# Side-chain swaps in a minibinder against gluconokinase

Our target is gluconokinase from Corynebacterium.

Target sequence: MSSQETPATLHVVVMGVSGSGKTTLARAFAEKTGWQLQEADDLHPEGALEILQDGKLPPEEGRRTWLRIVRDWIADEAAQGNNTVTACTALRIDHREILNDAGENATVFYVHLYGTEDVLAERMKNRVGDADMPRELLTAQLEDLQRLTPGEKGIQLDVSRTPEQLLDDALNAAMFAKKAYAR

Starting binder sequence: RKLPSFLASPEARKKIIEFIKVFFGLSSEQFEEIASEVTDEQLDKLFNDLAYSEEEVDEILRKAQ

Predicted starting complex, target first:
Amino acid sequence: MSSQETPATLHVVVMGVSGSGKTTLARAFAEKTGWQLQEADDLHPEGALEILQDGKLPPEEGRRTWLRIVRDWIADEAAQGNNTVTACTALRIDHREILNDAGENATVFYVHLYGTEDVLAERMKNRVGDADMPRELLTAQLEDLQRLTPGEKGIQLDVSRTPEQLLDDALNAAMFAKKAYAR
Amino acid sequence: RKLPSFLASPEARKKIIEFIKVFFGLSSEQFEEIASEVTDEQLDKLFNDLAYSEEEVDEILRKAQ
């Protein structure tokens, strides 16, 4: 047991493909709870965002380096006793394993915003300001996506719910997780 | 393949509660404290949003014995 002085903390990661509404939900969650907010896309190296805008996934080692940076922020907040919410694609099991390594007393809990390709494509068409991302990126990310497995801590929320429903559902699950895991 | 909601039967309600307790590692006392602050509808939504199949629920409950 590495640290007895570090309080137990909960770290919600709103995950999913581009266009699923991760950032919107994460911001609303942080506003409601006062938890520290991270937008993982702000931490990409400059060239990586251009690759994504070209409809492609960055090289795997670069994605893992980026995820370690995201994880390190969570770990730093956890060491300060802060709960957090992060918007991050977190598409693969081994990517989530990187994020999970945020400290002995830090629990990462996923909220996966999911939908079918047709639903997600329609959402991308209808979002003002976020319609920049190419359809090819959606396809690539859906091919990369590994859903939460039974051993992972998280819930799965259908993107067709209203923003208010999504927030209420995420807050409900986080309350249980915090009382259970971050006591 | 979809598990019944809290409203389907007393047996379904009991199984859902036991699964939530196992998933979150809660004693009956801890669960009752949390549950006093939520509705049955909120608990049903939580269970459905965990998104486990009936077979996965059965396996997890069996292993927790």

Every structure and binding outcome here is a computational prediction rather than a measurement.

## 1. K45I

We begin in helix 3 of the starting binder, our first baseline, with K45I. Lys45 rests against the target's Asp169 and forms a salt bridge with it, while lying near the like-charged Arg161.

By the score, this candidate is inferior, and it cannot be reliably placed on the target. Perhaps a greasy, beta-branched side chain suits this helical position and its charged surroundings less well than a flexible, polar one. We keep lysine.

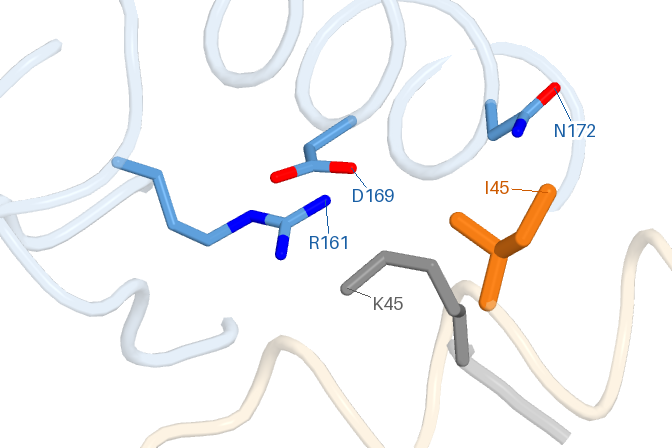
K45I beside target residues Arg161, Asp169 and Asn172, with the old side chain in gray, the new one in orange and the target's residues in blue. Only one of the repeated predictions is pictured each time, with dashes for its possible hydrogen bonds; only those that persist from model to model count as bonds in the text.

## 2. D49G

One turn along, D49G removes a side chain. Asp49 shares a backbone hydrogen bond with the target's Gln156, touches Leu157 and pairs with Arg161, though it also sits near the negative Asp169.

The candidate is superior by the score and becomes the baseline. Gly49 keeps the backbone bond, and the binder shifts, bringing its Phe23 against the target's Thr149 and Pro150. Relief from repulsion by Asp169 may outweigh the lost salt bridge.

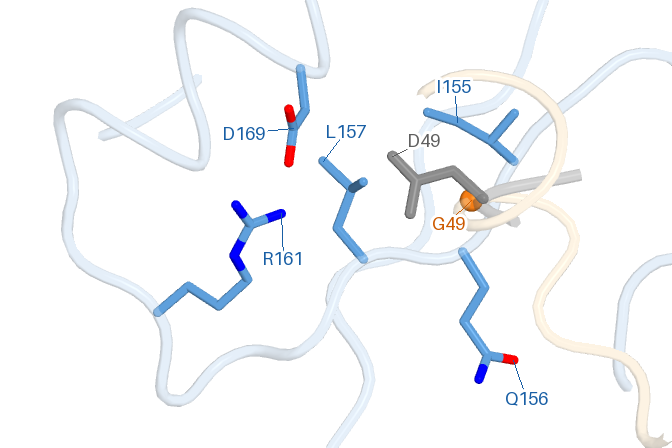
D49G with the target's Gln156, Leu157, Arg161 and Asp169.

## 3. L46F

Now consider L46F, which puts an aromatic ring in helix 3. Leu46 nestles against Ala173 and Phe176 on a target helix.

The score rates this swap inferior. Phe46 reaches the target's Ile155 and still meets Ala173, but gives up Phe176. Leucine probably fits this space better than a broad, rigid ring does.

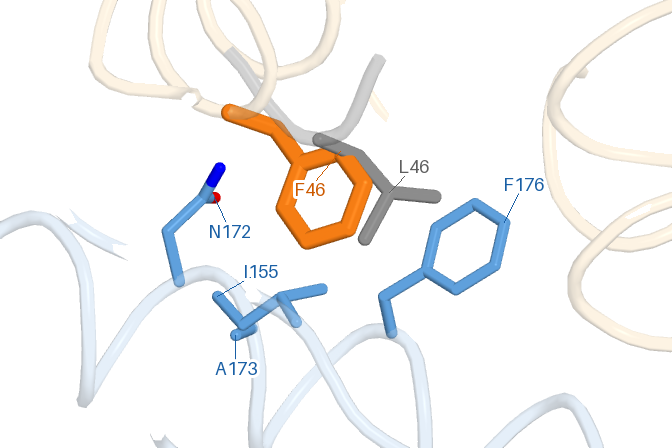
L46F among target residues Ile155, Ala173 and Phe176.

## 4. I60W

Over in helix 4, the binder's Ile60 leans on Pro150 in a target loop. I60W makes it much larger.

The result is inferior by the score. Trp60 spreads across the target's Leu148, Thr149 and Pro150, but the binder moves: its Phe23 leaves that loop, and its Glu37 no longer lies against the target's Lys179. The tryptophan seems to gain its surface at the expense of other residues.

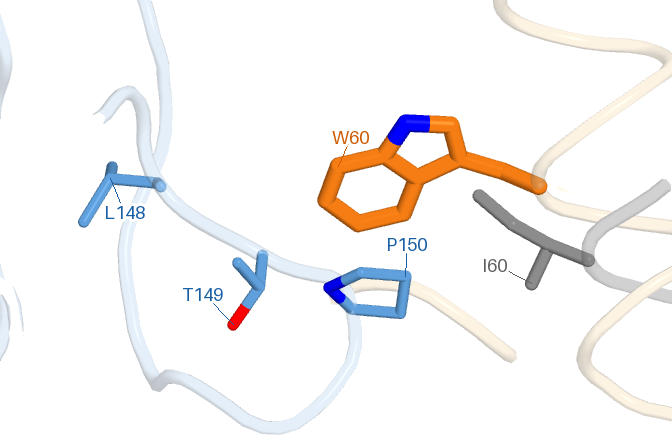
I60W next to the target's Leu148, Thr149 and Pro150.

## 5. G49S

With G49S we add a small polar side chain to binder position 49, where glycine offers only its backbone bond to the target's Gln156.

By the score, candidate and baseline are about level, so glycine stays. Ser49 retains the bond and touches the target's Ile155. Elsewhere the binder gains packing on the target helix while its Phe23 lets go of the loop, and these changes may roughly cancel.

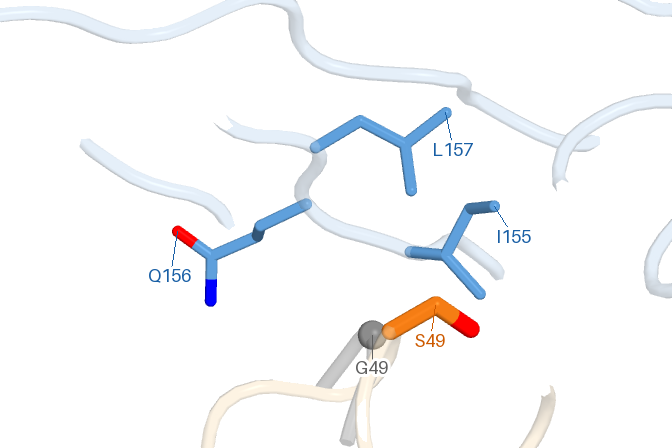
G49S alongside target residues Ile155, Gln156 and Leu157.

## 6. E56R

What about reversing a charge? E56R does that in binder helix 4, where Glu56 has no lasting contact with the target.

We get an inferior candidate by the score. Arg56 only grazes the target's Pro150, and the binder's Phe23 loses touch with Thr149 of the target. These small changes do not clearly explain the result.

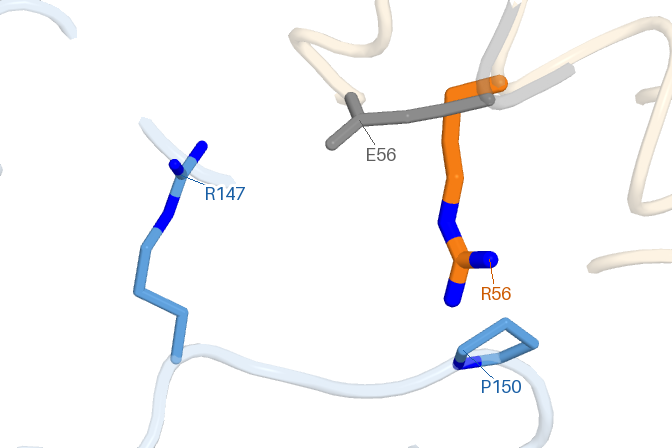
E56R with Arg147 and Pro150 of the target.

## 7. F23H

Next comes F23H in binder helix 1. In the baseline, the ring of Phe23 lies against the target's Thr149 and Pro150.

Histidine proves inferior by the score. It makes a hydrogen bond to the backbone of the target's Gly154, but the packing on the loop is gone. A polar group must shed water to form such a bond, so the gain may be too small to replace a nonpolar contact.

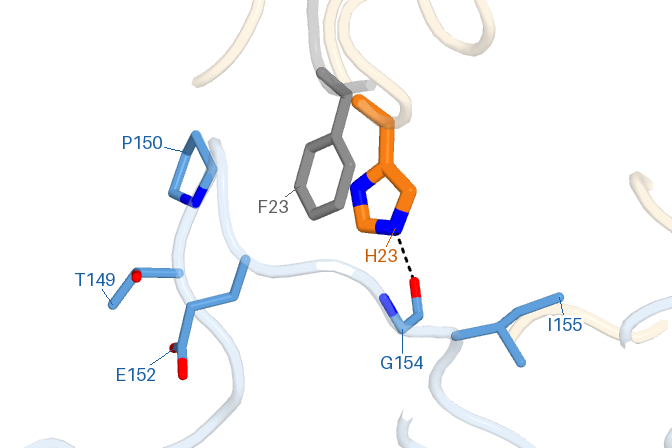
F23H near target residues Thr149, Pro150 and Gly154.

## 8. E37Y

In binder helix 2, Glu37 lies along the target's Lys179 and forms salt bridges with Lys179 and Arg183. E37Y exchanges its charge for an aromatic ring.

Judged by the score, this is inferior to the baseline. Tyr37 still touches Lys179, but the salt bridges disappear, the binder shifts, and its Gly49 loses the backbone bond to the target's Gln156. An acidic residue facing this basic patch likely helps hold the binder in register.

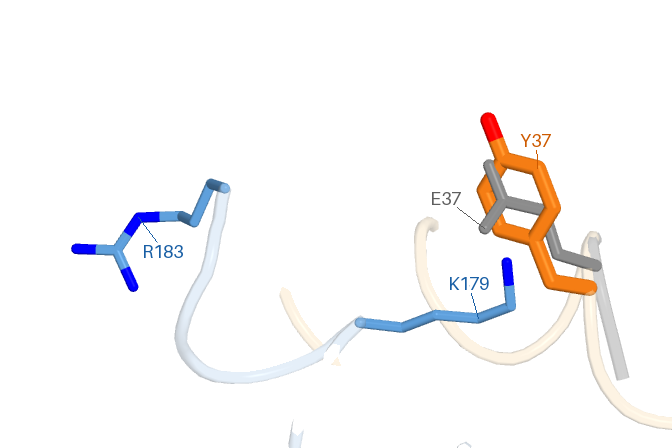
E37Y with the target's Lys179 and Arg183.

## 9. L26M

L26M replaces one hydrophobic residue with another in the loop after binder helix 1. Leu26 sits against the target's Phe176.

The score marks the candidate as inferior. Met26 also meets Phe176, but the binder's nearby Phe24 stops packing against the target's Tyr181. The longer, more flexible methionine may support this cluster of rings less well.

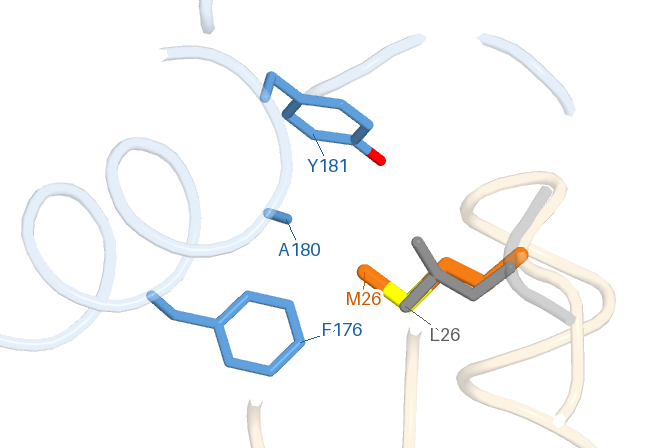
L26M beside target residues Phe176, Ala180 and Tyr181.

## 10. L46R

We return to the binder's Leu46, tucked against the target's Ala173 and Phe176. This time the swap is L46R.

By the score it is far inferior, and no dependable bound arrangement emerges. We therefore have no new contacts to read, but the likely trouble is the cost of burying a long, charged side chain on a nonpolar surface.

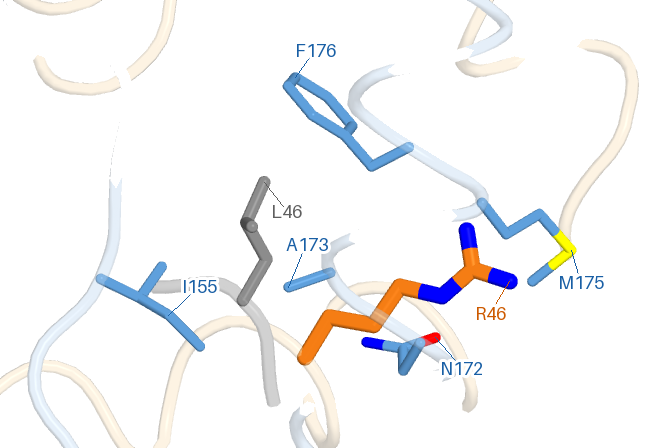
L46R, overlaid on the baseline's pose, with target residues Ile155, Ala173 and Phe176.

## 11. I34S

Ile34, in binder helix 2, covers the target's Phe176, Lys179 and Ala180. I34S makes it small and polar.

This candidate comes out inferior by the score. Ser34 still touches Phe176 and Ala180 and adds a hydrogen bond to the Ala180 backbone. However, the binder repositions, separating its Gln42 from the target's Asn172 and its Leu46 from Phe176. Isoleucine's nonpolar bulk probably helps seat the surrounding interface.

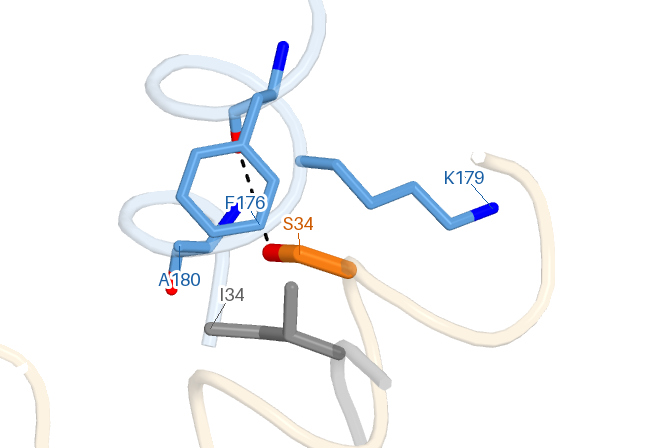
I34S with Phe176, Lys179 and Ala180 of the target.

## 12. G49V

Our baseline still carries only D49G, with Gly49 bonded through its backbone to the target's Gln156. G49V places a short, branched hydrophobic side chain there.

The score finds this candidate far superior, and we adopt it as the baseline. Val49 preserves the backbone bond and fits against the target's Ile155, Leu157 and Asp169. The binder's Phe24 and Leu43 gain contacts on the target helix, although Phe24 leaves the target's Phe109 and the binder's Phe23 leaves the loop.

Notice that serine brings much the same changes elsewhere without a benefit. That points to valine's own packing, which covers the strand's nonpolar side chains without putting a negative charge beside Asp169.

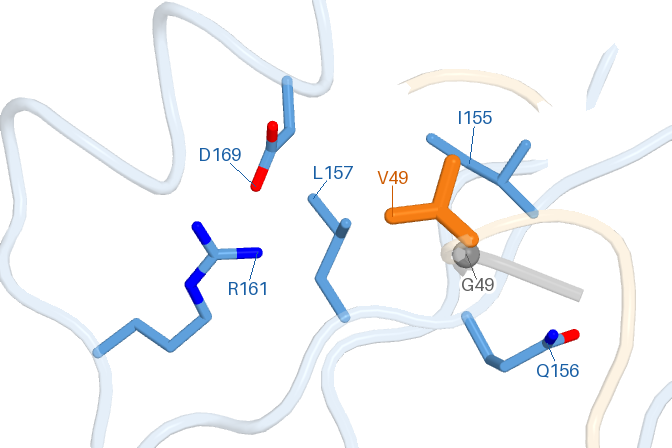
G49V among the target's Ile155, Gln156, Leu157 and Asp169.

## 13. V38F

In the loop between binder helices 2 and 3, Val38 only brushes the target's Lys179. V38F extends its reach.

The candidate is superior by the score, so Phe38 joins Val49 in the baseline. The ring settles against the target's Met175, Phe176 and Lys179, and the binder's Glu37 gains packing on that lysine too. Phenylalanine appears to fill space that valine leaves open.

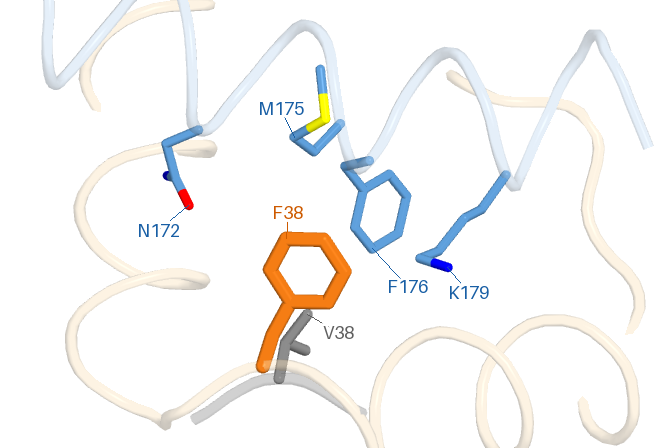
V38F next to target residues Met175, Phe176 and Lys179.

## 14. F38P

F38P now puts proline in that binder loop, replacing the ring that spans the target's Met175, Phe176 and Lys179.

The outcome is far inferior by the score, and the binder's placement becomes uncertain. Beyond removing the aromatic surface, proline restricts the backbone, which could distort the connection between the two helices.

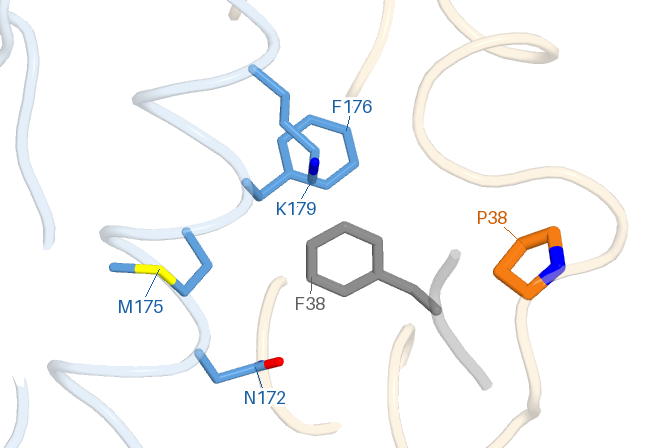
F38P, superimposed on the baseline's pose, with the target's Met175, Phe176 and Lys179.

## 15. F38T

Starting again from the binder's Phe38 and its contacts with target residues Met175, Phe176 and Lys179, we look at F38T.

By the score, threonine is inferior. It scarcely reaches Phe176, and the binder's Glu37 loses its packing on Lys179. Threonine is about the size of valine, and both seem too short to cover this patch. Phenylalanine stays.

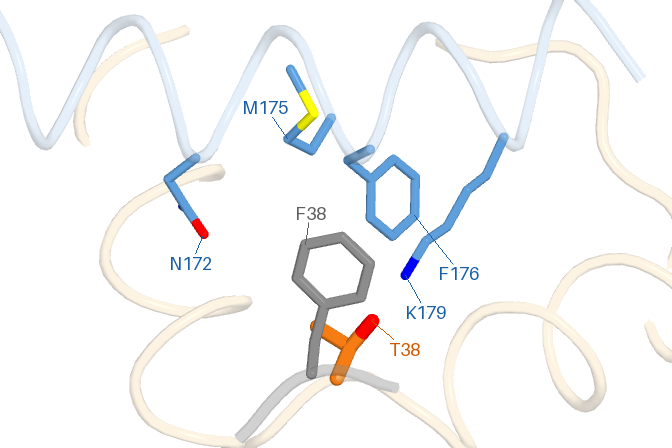
F38T near Met175, Phe176 and Lys179 of the target.

## 16. Q30E

Gln30, in binder helix 2, makes only glancing contact with the target's Arg183. Q30E gives it a negative charge with little change in shape.

The score is essentially unchanged, and we keep glutamine. Glu30 forms no persistent contact with the target. Presumably the opposite charges are too mobile and exposed to water to make a useful pair.

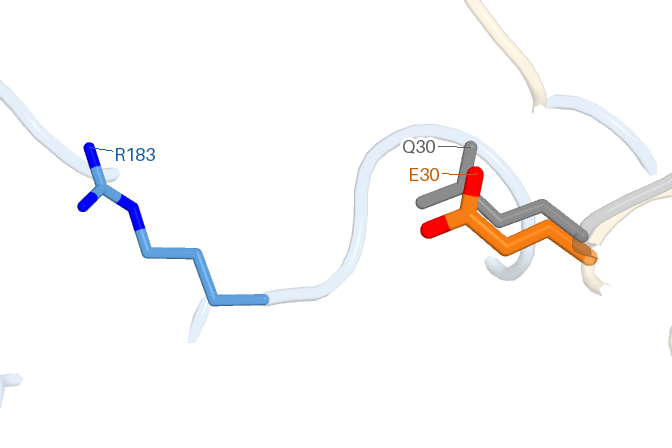
Q30E with the target's Arg183.

## 17. K45Q

K45Q takes us back to binder helix 3. In the present baseline, Lys45 just skims the target's Asp169 and Asn172.

The two designs are about even by the score, so lysine remains. Gln45 touches the same residues just as lightly. The positive charge appears dispensable here, although the earlier isoleucine swap comes from a different baseline and cannot be compared directly.

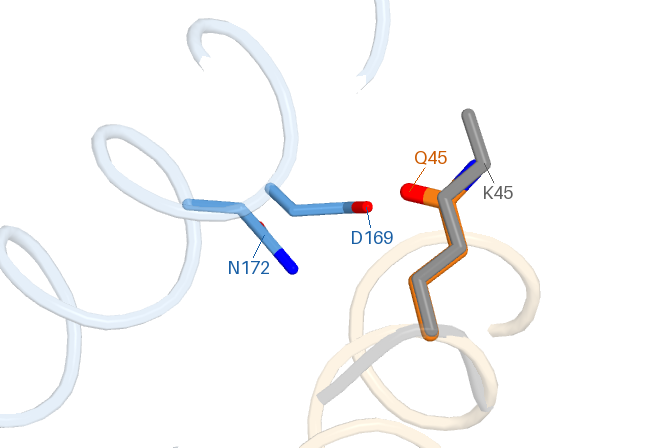
K45Q beside target residues Asp169 and Asn172.

## 18. I34R

I34R introduces a long, positive side chain where the binder's Ile34 rests on the target's Phe176, Lys179 and Ala180.

This swap is far inferior by the score. Arg34 keeps only the contact with Lys179, a residue of like charge. As with serine, the likely lesson is that this position needs nonpolar bulk, and repulsion may add to the cost.

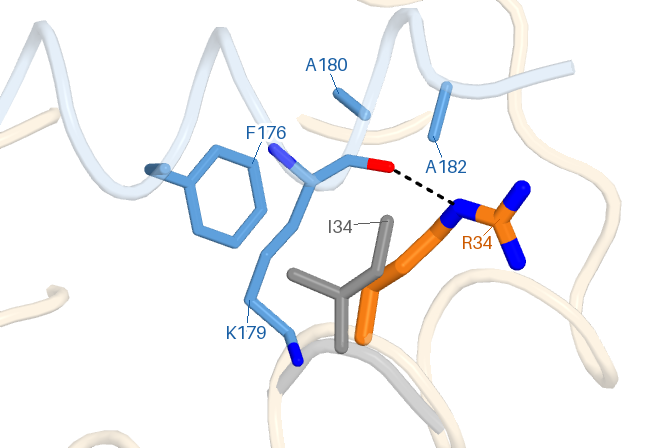
I34R among the target's Phe176, Lys179 and Ala180.

## The overall best design

The best design is candidate 13, which differs from the start by V38F and D49V. It is far superior to the start by the score, and its interface is predicted with confidence.

Final sequence: RKLPSFLASPEARKKIIEFIKVFFGLSSEQFEEIASEFTDEQLDKLFNVLAYSEEEVDEILRKAQ

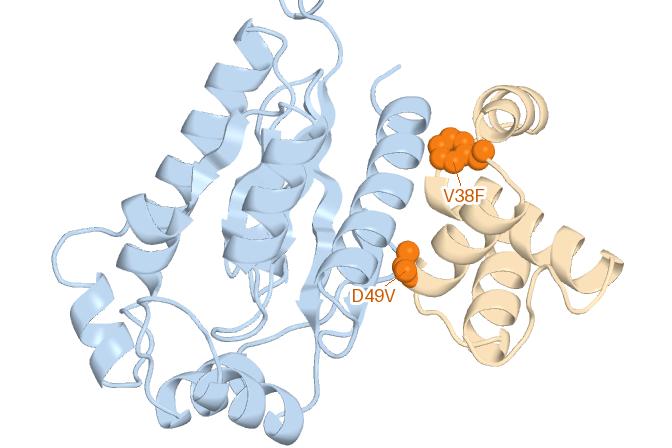
The whole final complex, with the target in pale blue, the binder in pale orange and the side chains that differ from the start as orange spheres.

## What this target wants from a binder

The predictions favor a hydrophobic cradle around the target's Phe176, built from the binder's Ile20, Phe24, Leu26, Phe31, Ile34, Phe38, Leu43 and Leu46. Among the residues tried, they prefer leucine at 26 and 46, isoleucine at 34 and phenylalanine at 38.

Along the target strand, they favor a compact nonpolar residue at binder position 49, covering Ile155 and Leu157 while its backbone bonds to Gln156. At the edges, they prefer an acid at binder position 37 facing the target's Lys179, isoleucine at 60 against the target's Pro150, and keeping the binder's Phe23 and Glu56. Binder positions 30 and 45 tolerate the polar swaps tried.

For predicted binding, avoid charged or small polar residues in the cradle, proline at 38, isoleucine at 45, and extra bulk where a side chain already fits. Added nonpolar surface is favored where it fills an open space and leaves the central contacts in place.